The target is a siderophore-interacting protein from Cellulomonas, possibly a single domain of it: MGPGGGYTPDLTADHHLLAGDASALPAIAVSLERLGDAATGVAVIEVADRSEEVALHVPDGIALRWVHADGAPPGARLVEAVRALPWPDGRVHAFVHGEAGSVRELRRYLRVERGMAKEDLSISGYWRLGADDEGWRAGKRDWLRGIEDAETAAGLD

The starting design is an 87-residue minibinder: MKVTVYGPGYPEDSDNINIQFEVTFENGESLYLFLSYNPEKKSYTISVYKYGEEISKEEAKKLLKEEIPYASEEDKEIVKIILKLLQ

Predicted structure:
């Protein structure tokens, strides 16, 4: 059982993408510590500003990129940064956690534009801007259906 | 010792409520604790990681108790809650 209720890095992947906001920091930190010294990839972490950056134990082959929201909507800078990454050759395994709207956009990008298989993605929305606990629970199934419908329309599963 | 609390989180795959803790020791090492609470069953799980590997609750309690003297009063209160959860 991994952090966030089920994530364990796929150590057979050629490259790793770890992307999230501050809510994903413990899970990303544990994942980075679990990856071996031969692991390659990138971790993109959005925090409010430089004062929220923390020390992490990062394999030499993984680039750590801090992204500062600086007042932008949560996840906006994260999405921009992930979309701007050069895309490597080989199989990528992606871990994406954070605000639900940004996670949905990143799932669409990775599945539709980059053609990643579902098995290579560990993606979860942890919170949603503007929703309280009851609002998030009430909308959860509609949110998941929206993602699945978009993937079906793009010819993915 | 410094304790940071993350959450609450609401995973898309369950009705659980997740709370996460980072406990940074004086030597710079950290424990990461993952609490998942099921409000319908009124039950929880908690797991503890060090160096990317899960450690036992007994080892986690030992490490936390050794660091308590170095904690602020606010952090001590959080650690006491964590210790109860690790029982």
């Amino acid at each position: 059982m991994g952090p966030g209720g089920g994530y364990t890095p796929d150590l057979t992947a050629d490259h790793h993408l770890l992307a999230g906001d501050a809510s994903a920091l413990p899970a990303i930190a544990v994942s980075l510590e679990r990856l071996g010294d031969a692991a390659t990839g990138v971790a993109v972490i959005e925090v409010a500003d430089r004062s929220e950056e923390v020390a992490l134990h990062v394999p030499d082959g993984i680039a750590l990129r801090w992204v500062h929201a600086d007042g932008a909507p949560p996840g906006a800078r994260l999405v921009e940064a992930v979309r701007a990454l050069p895309w490597p050759d080989g199989r990528v395994h992606a871990f994406v956690h954070g605000e639900a709207g940004s996670v949905r956009e990143l799932r669409r990008y990775l599945r539709v534009e980059r053609g990643m298989a579902k098995e290579d993605l560990s993606i979860s929305g942890y919170w949603r801007l503007g929703a309280d606990d009851e609002g998030w629970r009430a909308g959860k199934r509609d949110w998941l259906r929206g993602i699945e419908d978009a993937e079906t329309a793009a010819g993915l599963d | 010792m410094k304790v940071t609390v993350y959450g609450p989180g609401y995973p898309e795959d369950s009705d659980n409520i997740n709370i996460q803790f980072e406990v940074t020791f004086e030597n710079g090492e950290s424990l990461y604790l993952f609490l998942s609470y099921n409000p319908e069953k009124k039950s929880y799980t908690i797991s503890v990681y060090k160096y990317g590997e899960e450690i036992s609750k007994e080892e986690a309690k030992k490490l936390l108790k050794e660091e308590i003297p170095y904690a602020s009063e606010e952090d001590k209160e959080i650690v006491k809650i964590i210790l109860k959860l690790l029982q």

The site takes in a target helix bearing P26, V30 and E33, the flexible-looking N-terminus, a loop around Y126, and a helical stretch from W136 to A154. All structures and binding effects described here come from computation rather than experiment. Each round makes one or two swaps in the baseline, the best binder so far, and is judged against it.

What happens with S14G+F34I?

Predicted affinity decreases sharply, and the variant cannot be placed reliably on the target. The binder's loop residue S14 has no lasting contact to lose, whereas F34, on strand 3, rests against target P3, P26, A27 and V30. A branched isoleucine may fit that nonpolar patch poorly, though the two swaps are not separated here.

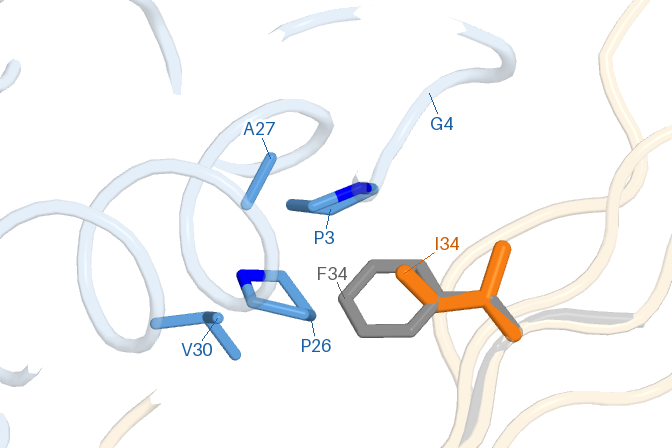
F34I is laid onto the earlier pose near target P3, P26, A27 and V30, with the old side chain gray, the new one orange and target residues blue. The close-ups each come from a single predicted structure, whose polar contacts are dashed; some don't hold up in repeat predictions, and the text doesn't count them.

How does G52E fare?

Predicted binding is much weaker, with no dependable pose. In the baseline, this binder loop glycine hydrogen-bonds through its backbone to target E33 and R34. Glutamate may crowd that close approach, and it would bring a negative charge near E33.

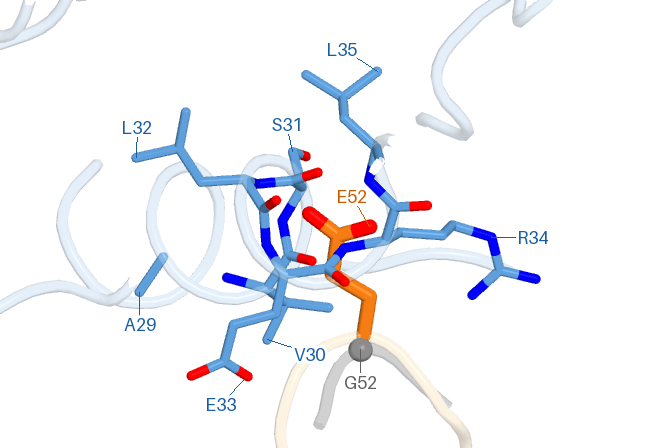
G52E is overlaid on the earlier pose beside target V30, E33 and R34.

What does Y6H do on strand 1?

It is predicted to impair binding. Histidine keeps the tyrosine's contacts with target L25 and P26 and adds a hydrogen bond to the backbone of target A22, while binder P8 gains target W143. These additions do not explain the loss; perhaps the smaller, more polar ring covers the nonpolar surface less well.

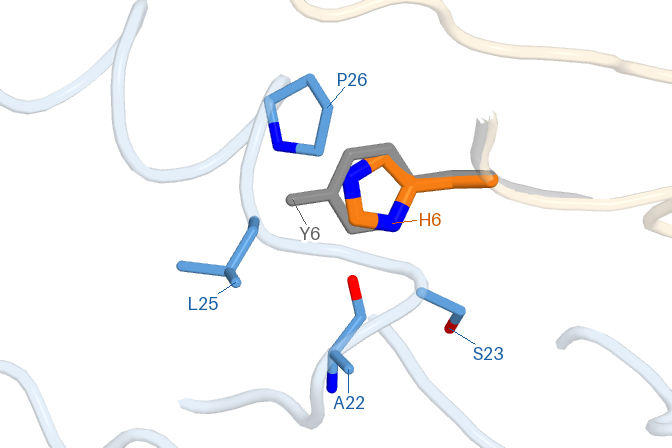
Y6H appears by target A22, L25 and P26, with the old binder laid onto the new pose.

What comes of F34Y?

Predicted affinity is far lower, and no trustworthy pose emerges. The swap adds only a hydroxyl to the binder ring lying on target P3, P26, A27 and V30. That patch probably offers it neither room nor a hydrogen-bond partner.

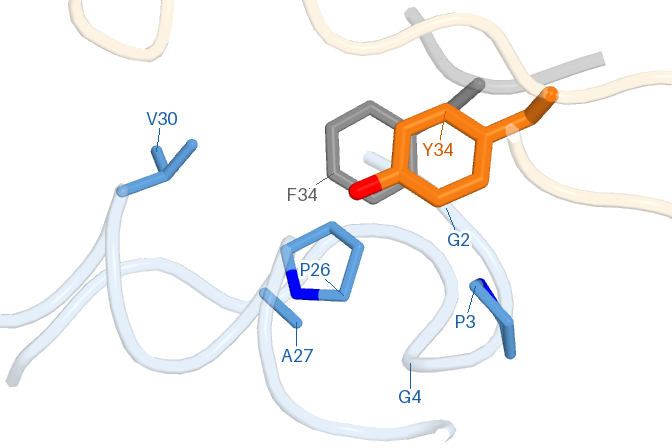
F34Y is shown among target P3, P26, A27 and V30.

And Y10F?

Predicted affinity is about the same. This binder loop position hydrogen-bonds to target Y126 backbone to backbone, which phenylalanine does just as tyrosine did. Elsewhere, target R34 trades its bond with binder G52 for a salt bridge with binder E53. The swap is not kept.

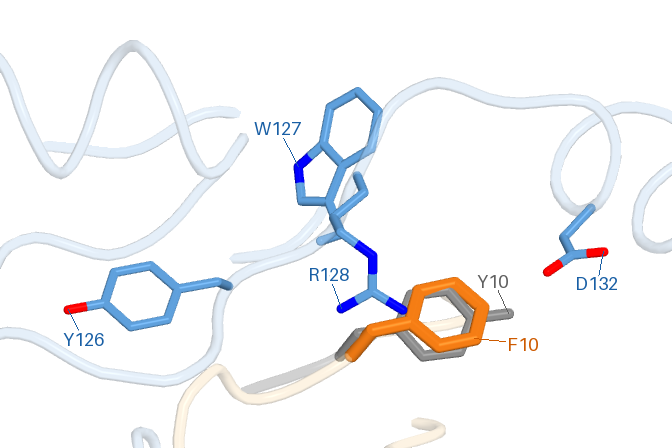
Y10F is seen near target Y126, W127 and R128, with the old binder placed on the new pose.

What follows from G9F, in the same loop?

Predicted affinity increases, and G9F enters the baseline. The glycine only grazes target Y126, while phenylalanine lies against both Y126 and S23, plausibly filling unused space. Binder I78 also reaches target K140, and binder E53 pairs with target R34. Hydrogen bonds from binder Y10 to target Y126 and binder G52 to target R34 are lost, apparently an affordable price.

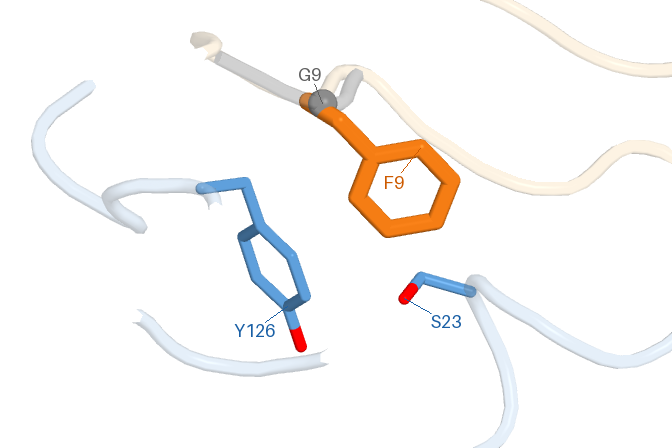
G9F is drawn with target S23 and Y126, the old binder overlaid on the new pose.

What about P8R next door?

Predicted binding is weaker. The binder's proline nestles against target W136 and W143; arginine gives up that fit and sits near target R145, another positive charge. Binder Q20 also loses its hydrogen bond to target S23. Lost packing and repulsion likely outweigh new contacts from binder K42 and L85 to target A153 and I147.

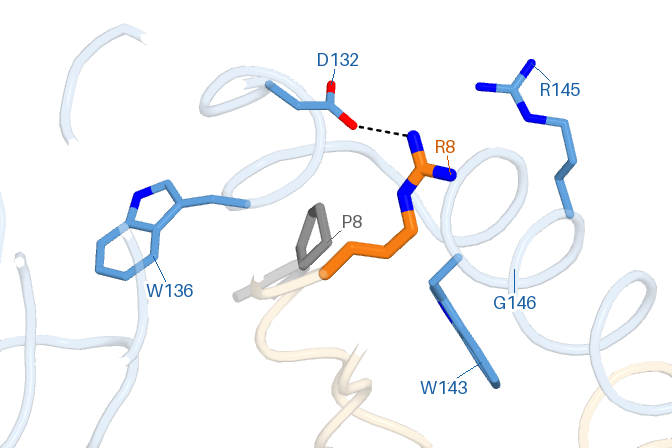
P8R is shown near target W136, W143 and R145.

How does F34Y behave with F9 in place?

It is again predicted to impair binding severely, leaving the pose uncertain. The binder's added loop contact evidently cannot offset disturbing the ring on target P3, P26, A27 and V30.

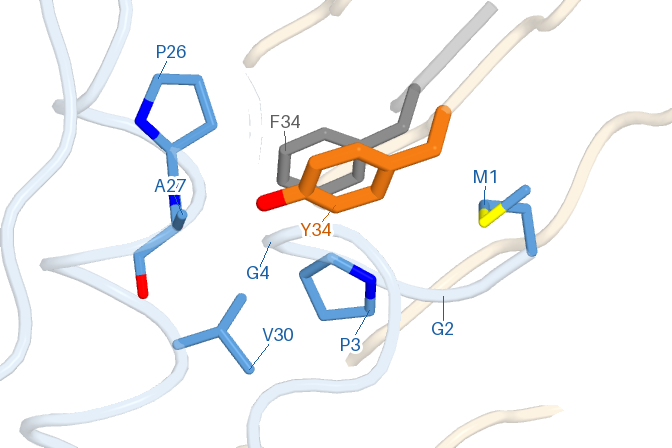
F34Y is pictured with target P3, P26, A27 and V30.

What is the effect of Y32D+G52D?

Predicted affinity drops steeply, and the model finds no convincing placement. Binder Y32, on strand 3, covers target P26, A29 and V30, a surface ill suited to a short, charged aspartate. Binder G52 bonds to target E33, so the other aspartate risks the same repulsion as the earlier glutamate. Either swap could be responsible.

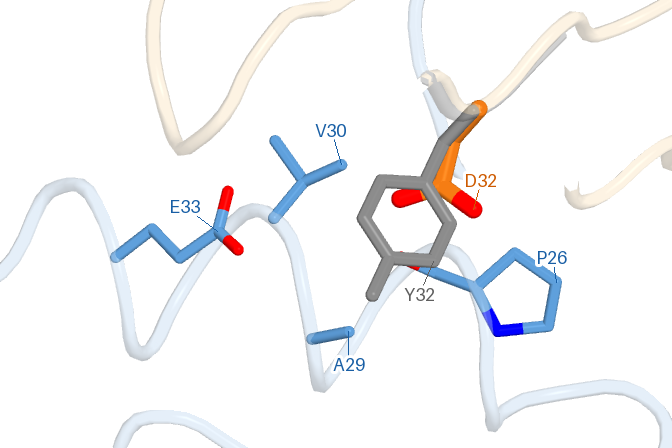
Y32D is laid onto the earlier pose by target P26, A29, V30 and E33.

Where does Y44K+Y51G lead?

Predicted binding is stronger, and both swaps carry forward. On binder strand 4, Y44 only brushes target L156, and lysine only brushes target E151. In the binder loop, G51 retains the backbone hydrogen bond that Y51 made to target E33. Binder E12 gains target G125, while binder I78 leaves target K140. These small changes give no clear reason for the gain, and neither swap can be credited alone.

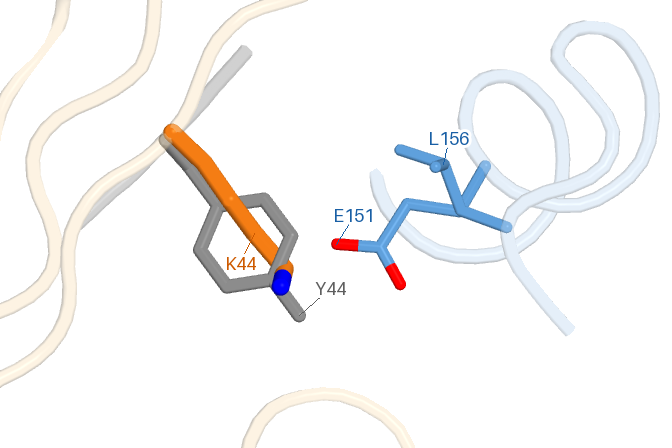
Y44K is shown near target E151 and L156.

What does E22V do on strand 2?

Predicted affinity is higher, so V22 joins the baseline. The glutamate scarcely reaches target A55, whereas valine sits against target P26. Replacing a charge with a nonpolar group probably suits the edge of this hydrophobic patch. Meanwhile binder F9 moves from target Y126 to W127, binder Y6 leaves target L25, and binder Y10 loses a backbone bond with target W127.

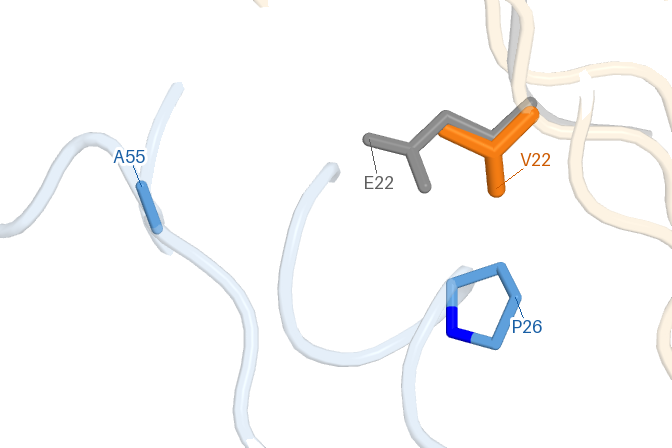
E22V is drawn beside target P26 and A55.

How about E12T+K84P?

Predicted binding is essentially unchanged, and the baseline stands. Binder loop residue E12 contacts target A100 and forms a salt bridge with R104; threonine leans on target W127 instead. On binder helix 2, proline gives up K84's salt bridge to target E148. Binder T4 gains target V54, and binder Y6 shifts from target P26 to L25 and the backbone of E52. The salt bridges may be worth little, or the new contacts may compensate.

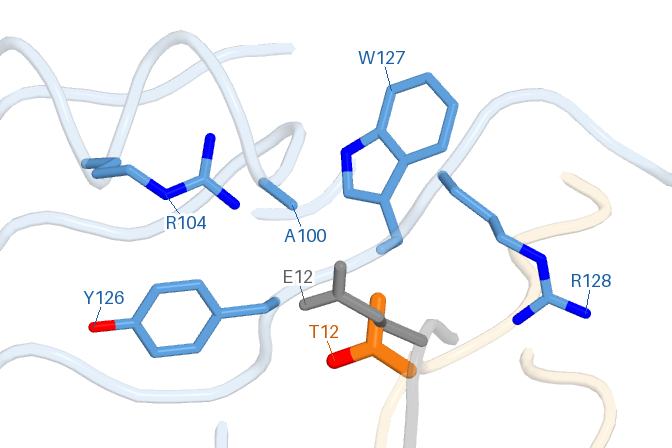
E12T is shown with target A100, R104 and W127.

What happens with S47K?

Predicted affinity holds level, and the swap is set aside. On binder strand 4, serine just skims target G4, while the longer lysine rests on it. Touching a glycine in the target's tail seems to add little.

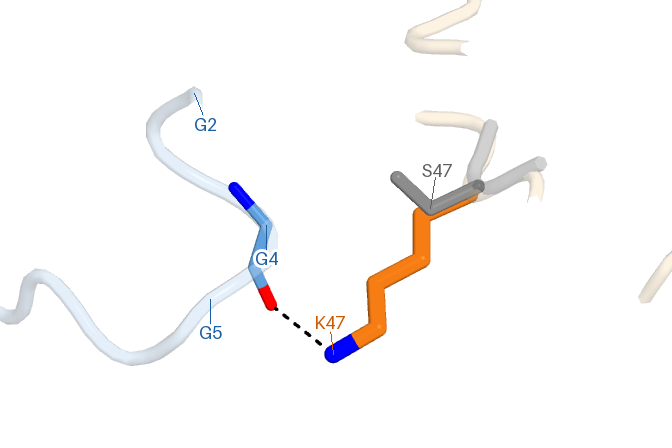
S47K appears next to target G2, G4 and G5.

What comes of I17L+Y49V?

Predicted binding is far weaker. On binder strand 2, leucine still meets target W136 and W143, and on strand 4, valine still meets target V30. Yet binder F34 loses V30, and binder Y6 and V22 lose target P26, although binder T4 and Y6 gain contacts nearby. The large Y49 ring may support the surrounding packing, but leucine could share the blame.

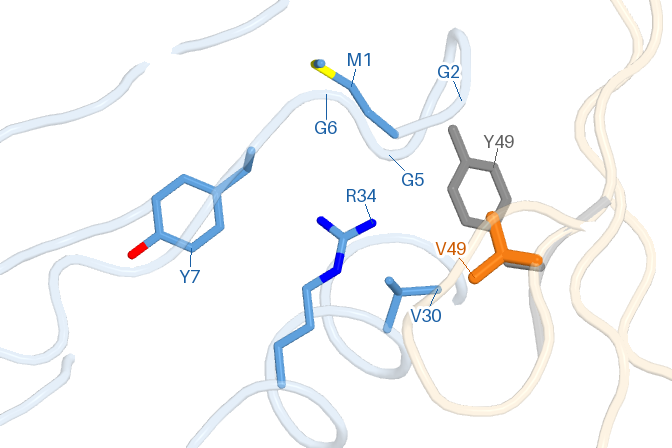
Y49V is shown near target G2, V30 and R34.

What does Q20S+S36P change?

Predicted affinity stays much as it was, so neither swap is kept. Serine on binder strand 2 still touches target P26 but lacks Q20's hydrogen bond to the backbone of target S23. On strand 3, S36 has no regular partner, and proline merely grazes target M1. New contacts, binder Y10 with the backbone of target R128 and binder F34 with target G2, may offset the missing bond.

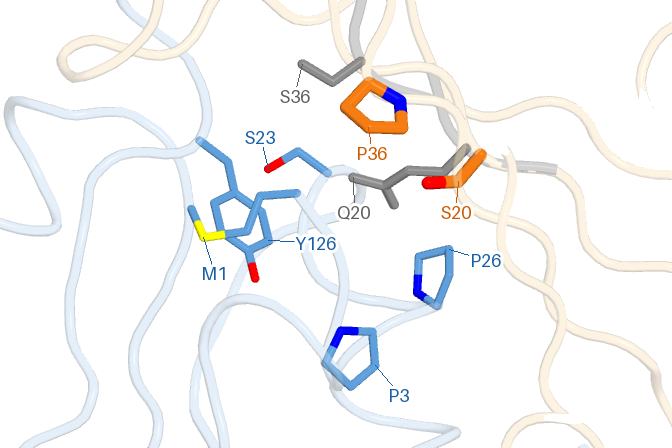
Q20S+S36P is drawn with target M1, S23 and P26.

How does P11E+N16D fare?

Predicted affinity decreases. Binder P11 lightly touches target G125, Y126 and W127, and glutamate keeps only a faint contact with W127. Binder position 16 has no stable partner before or after. Binder Y6 regains target L25, but binder E12 loses target A100. The contacts explain little; losing proline's rigidity or adding charge to an already acidic binder loop might matter.

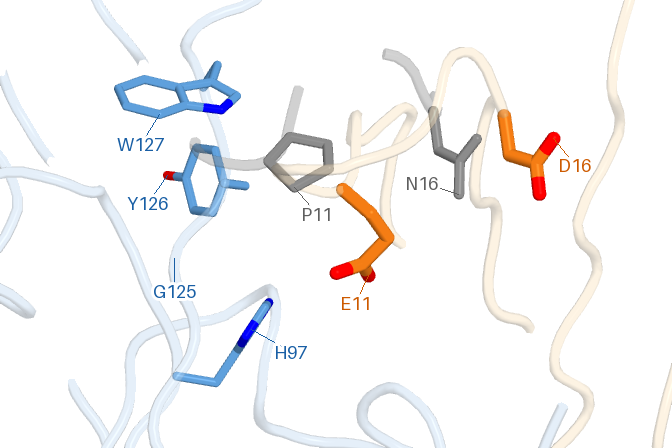
P11E+N16D is shown near target G125, Y126 and W127.

And what of I17V+V22M?

The pair is predicted to improve binding and becomes the baseline. Both swaps lie on binder strand 2. The shorter V17 no longer holds target W136 and W143, while M22 reaches target V54 instead of P26, and binder Y6 recovers target L25. Methionine's longer nonpolar reach is a plausible cause, though it is not tested alone.

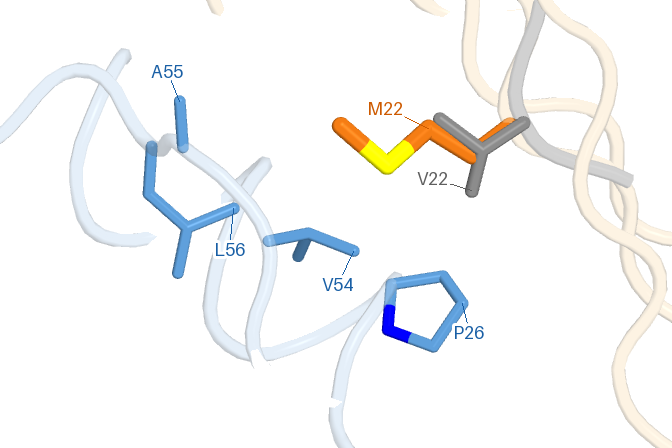
V22M is pictured with target P26, V54 and A55.

What does F34L do?

Predicted affinity is much lower, and the binder shifts on the target. Leucine keeps target P3 and P26 but misses A27 and V30. Binder Y6 leaves target P26, binder Q20 loses its bond to target S23, and binder Y37 leaves target A150, while binder Y6 and F9 pick up target E52 and A22 respectively. Together with the isoleucine and tyrosine variants, this suggests the patch needs a flat, wholly nonpolar ring.

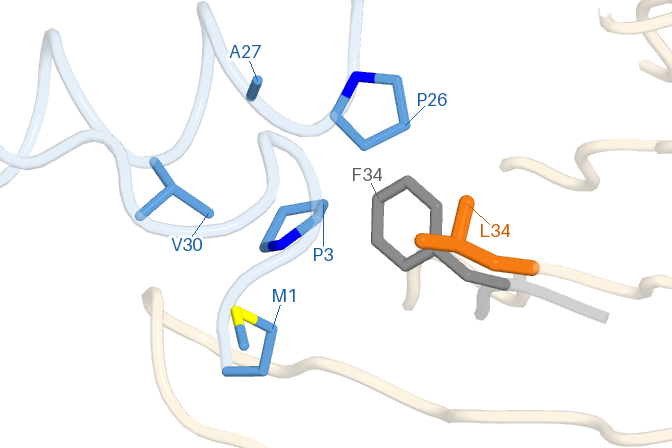
F34L is shown among target P3, P26, A27 and V30.

The best design overall carries G9F+I17V+E22M+Y44K+Y51G. Its predicted binding is far stronger than the starting design's, and its interface is modelled with confidence.

Its sequence is: MKVTVYGPFYPEDSDNVNIQFMVTFENGESLYLFLSYNPEKKSKTISVYKGGEEISKEEAKKLLKEEIPYASEEDKEIVKIILKLLQ

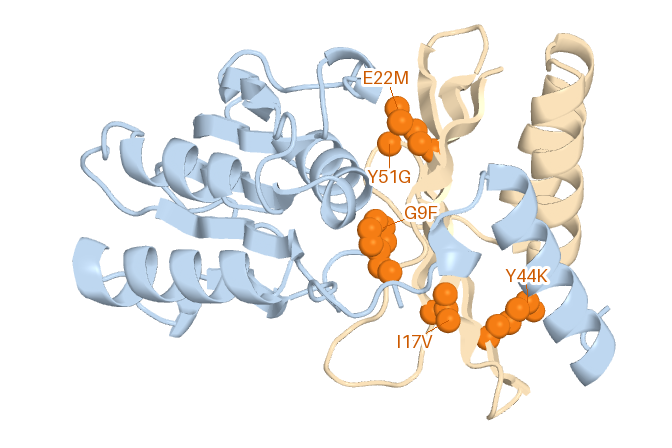
The whole final complex shows the target in pale blue and the binder in pale orange, with side chains that differ from the start as orange spheres.

So what does this target want from a binder?

The predictions favor aromatic cover over the nonpolar patch around target P26 and V30. Binder F34 is central, with Y6, Y32 and Y49 around it, although the last two are only changed in paired swaps. They also favor phenylalanine at binder position 9, against target S23 and W127, proline at position 8, against the target's W136 and W143, and a nonpolar side chain at position 22. Glycines at binder positions 51 and 52 present their backbone to target E33. Binder V5, I19, F21, I78 and I81 supply further nonpolar packing on target W143, L144 and I147, though no round tests them.

The predictions argue against a hydroxyl or an aliphatic replacement at binder position 34, histidine at 6, an acid at 52, and arginine at 8 near target R145. Positions 10 and 47 look more forgiving, as do 12, 20, 36 and 84 in the pairs tried. Throughout, preserving the fit on the nonpolar patch appears to matter more than adding polar contacts at its edge.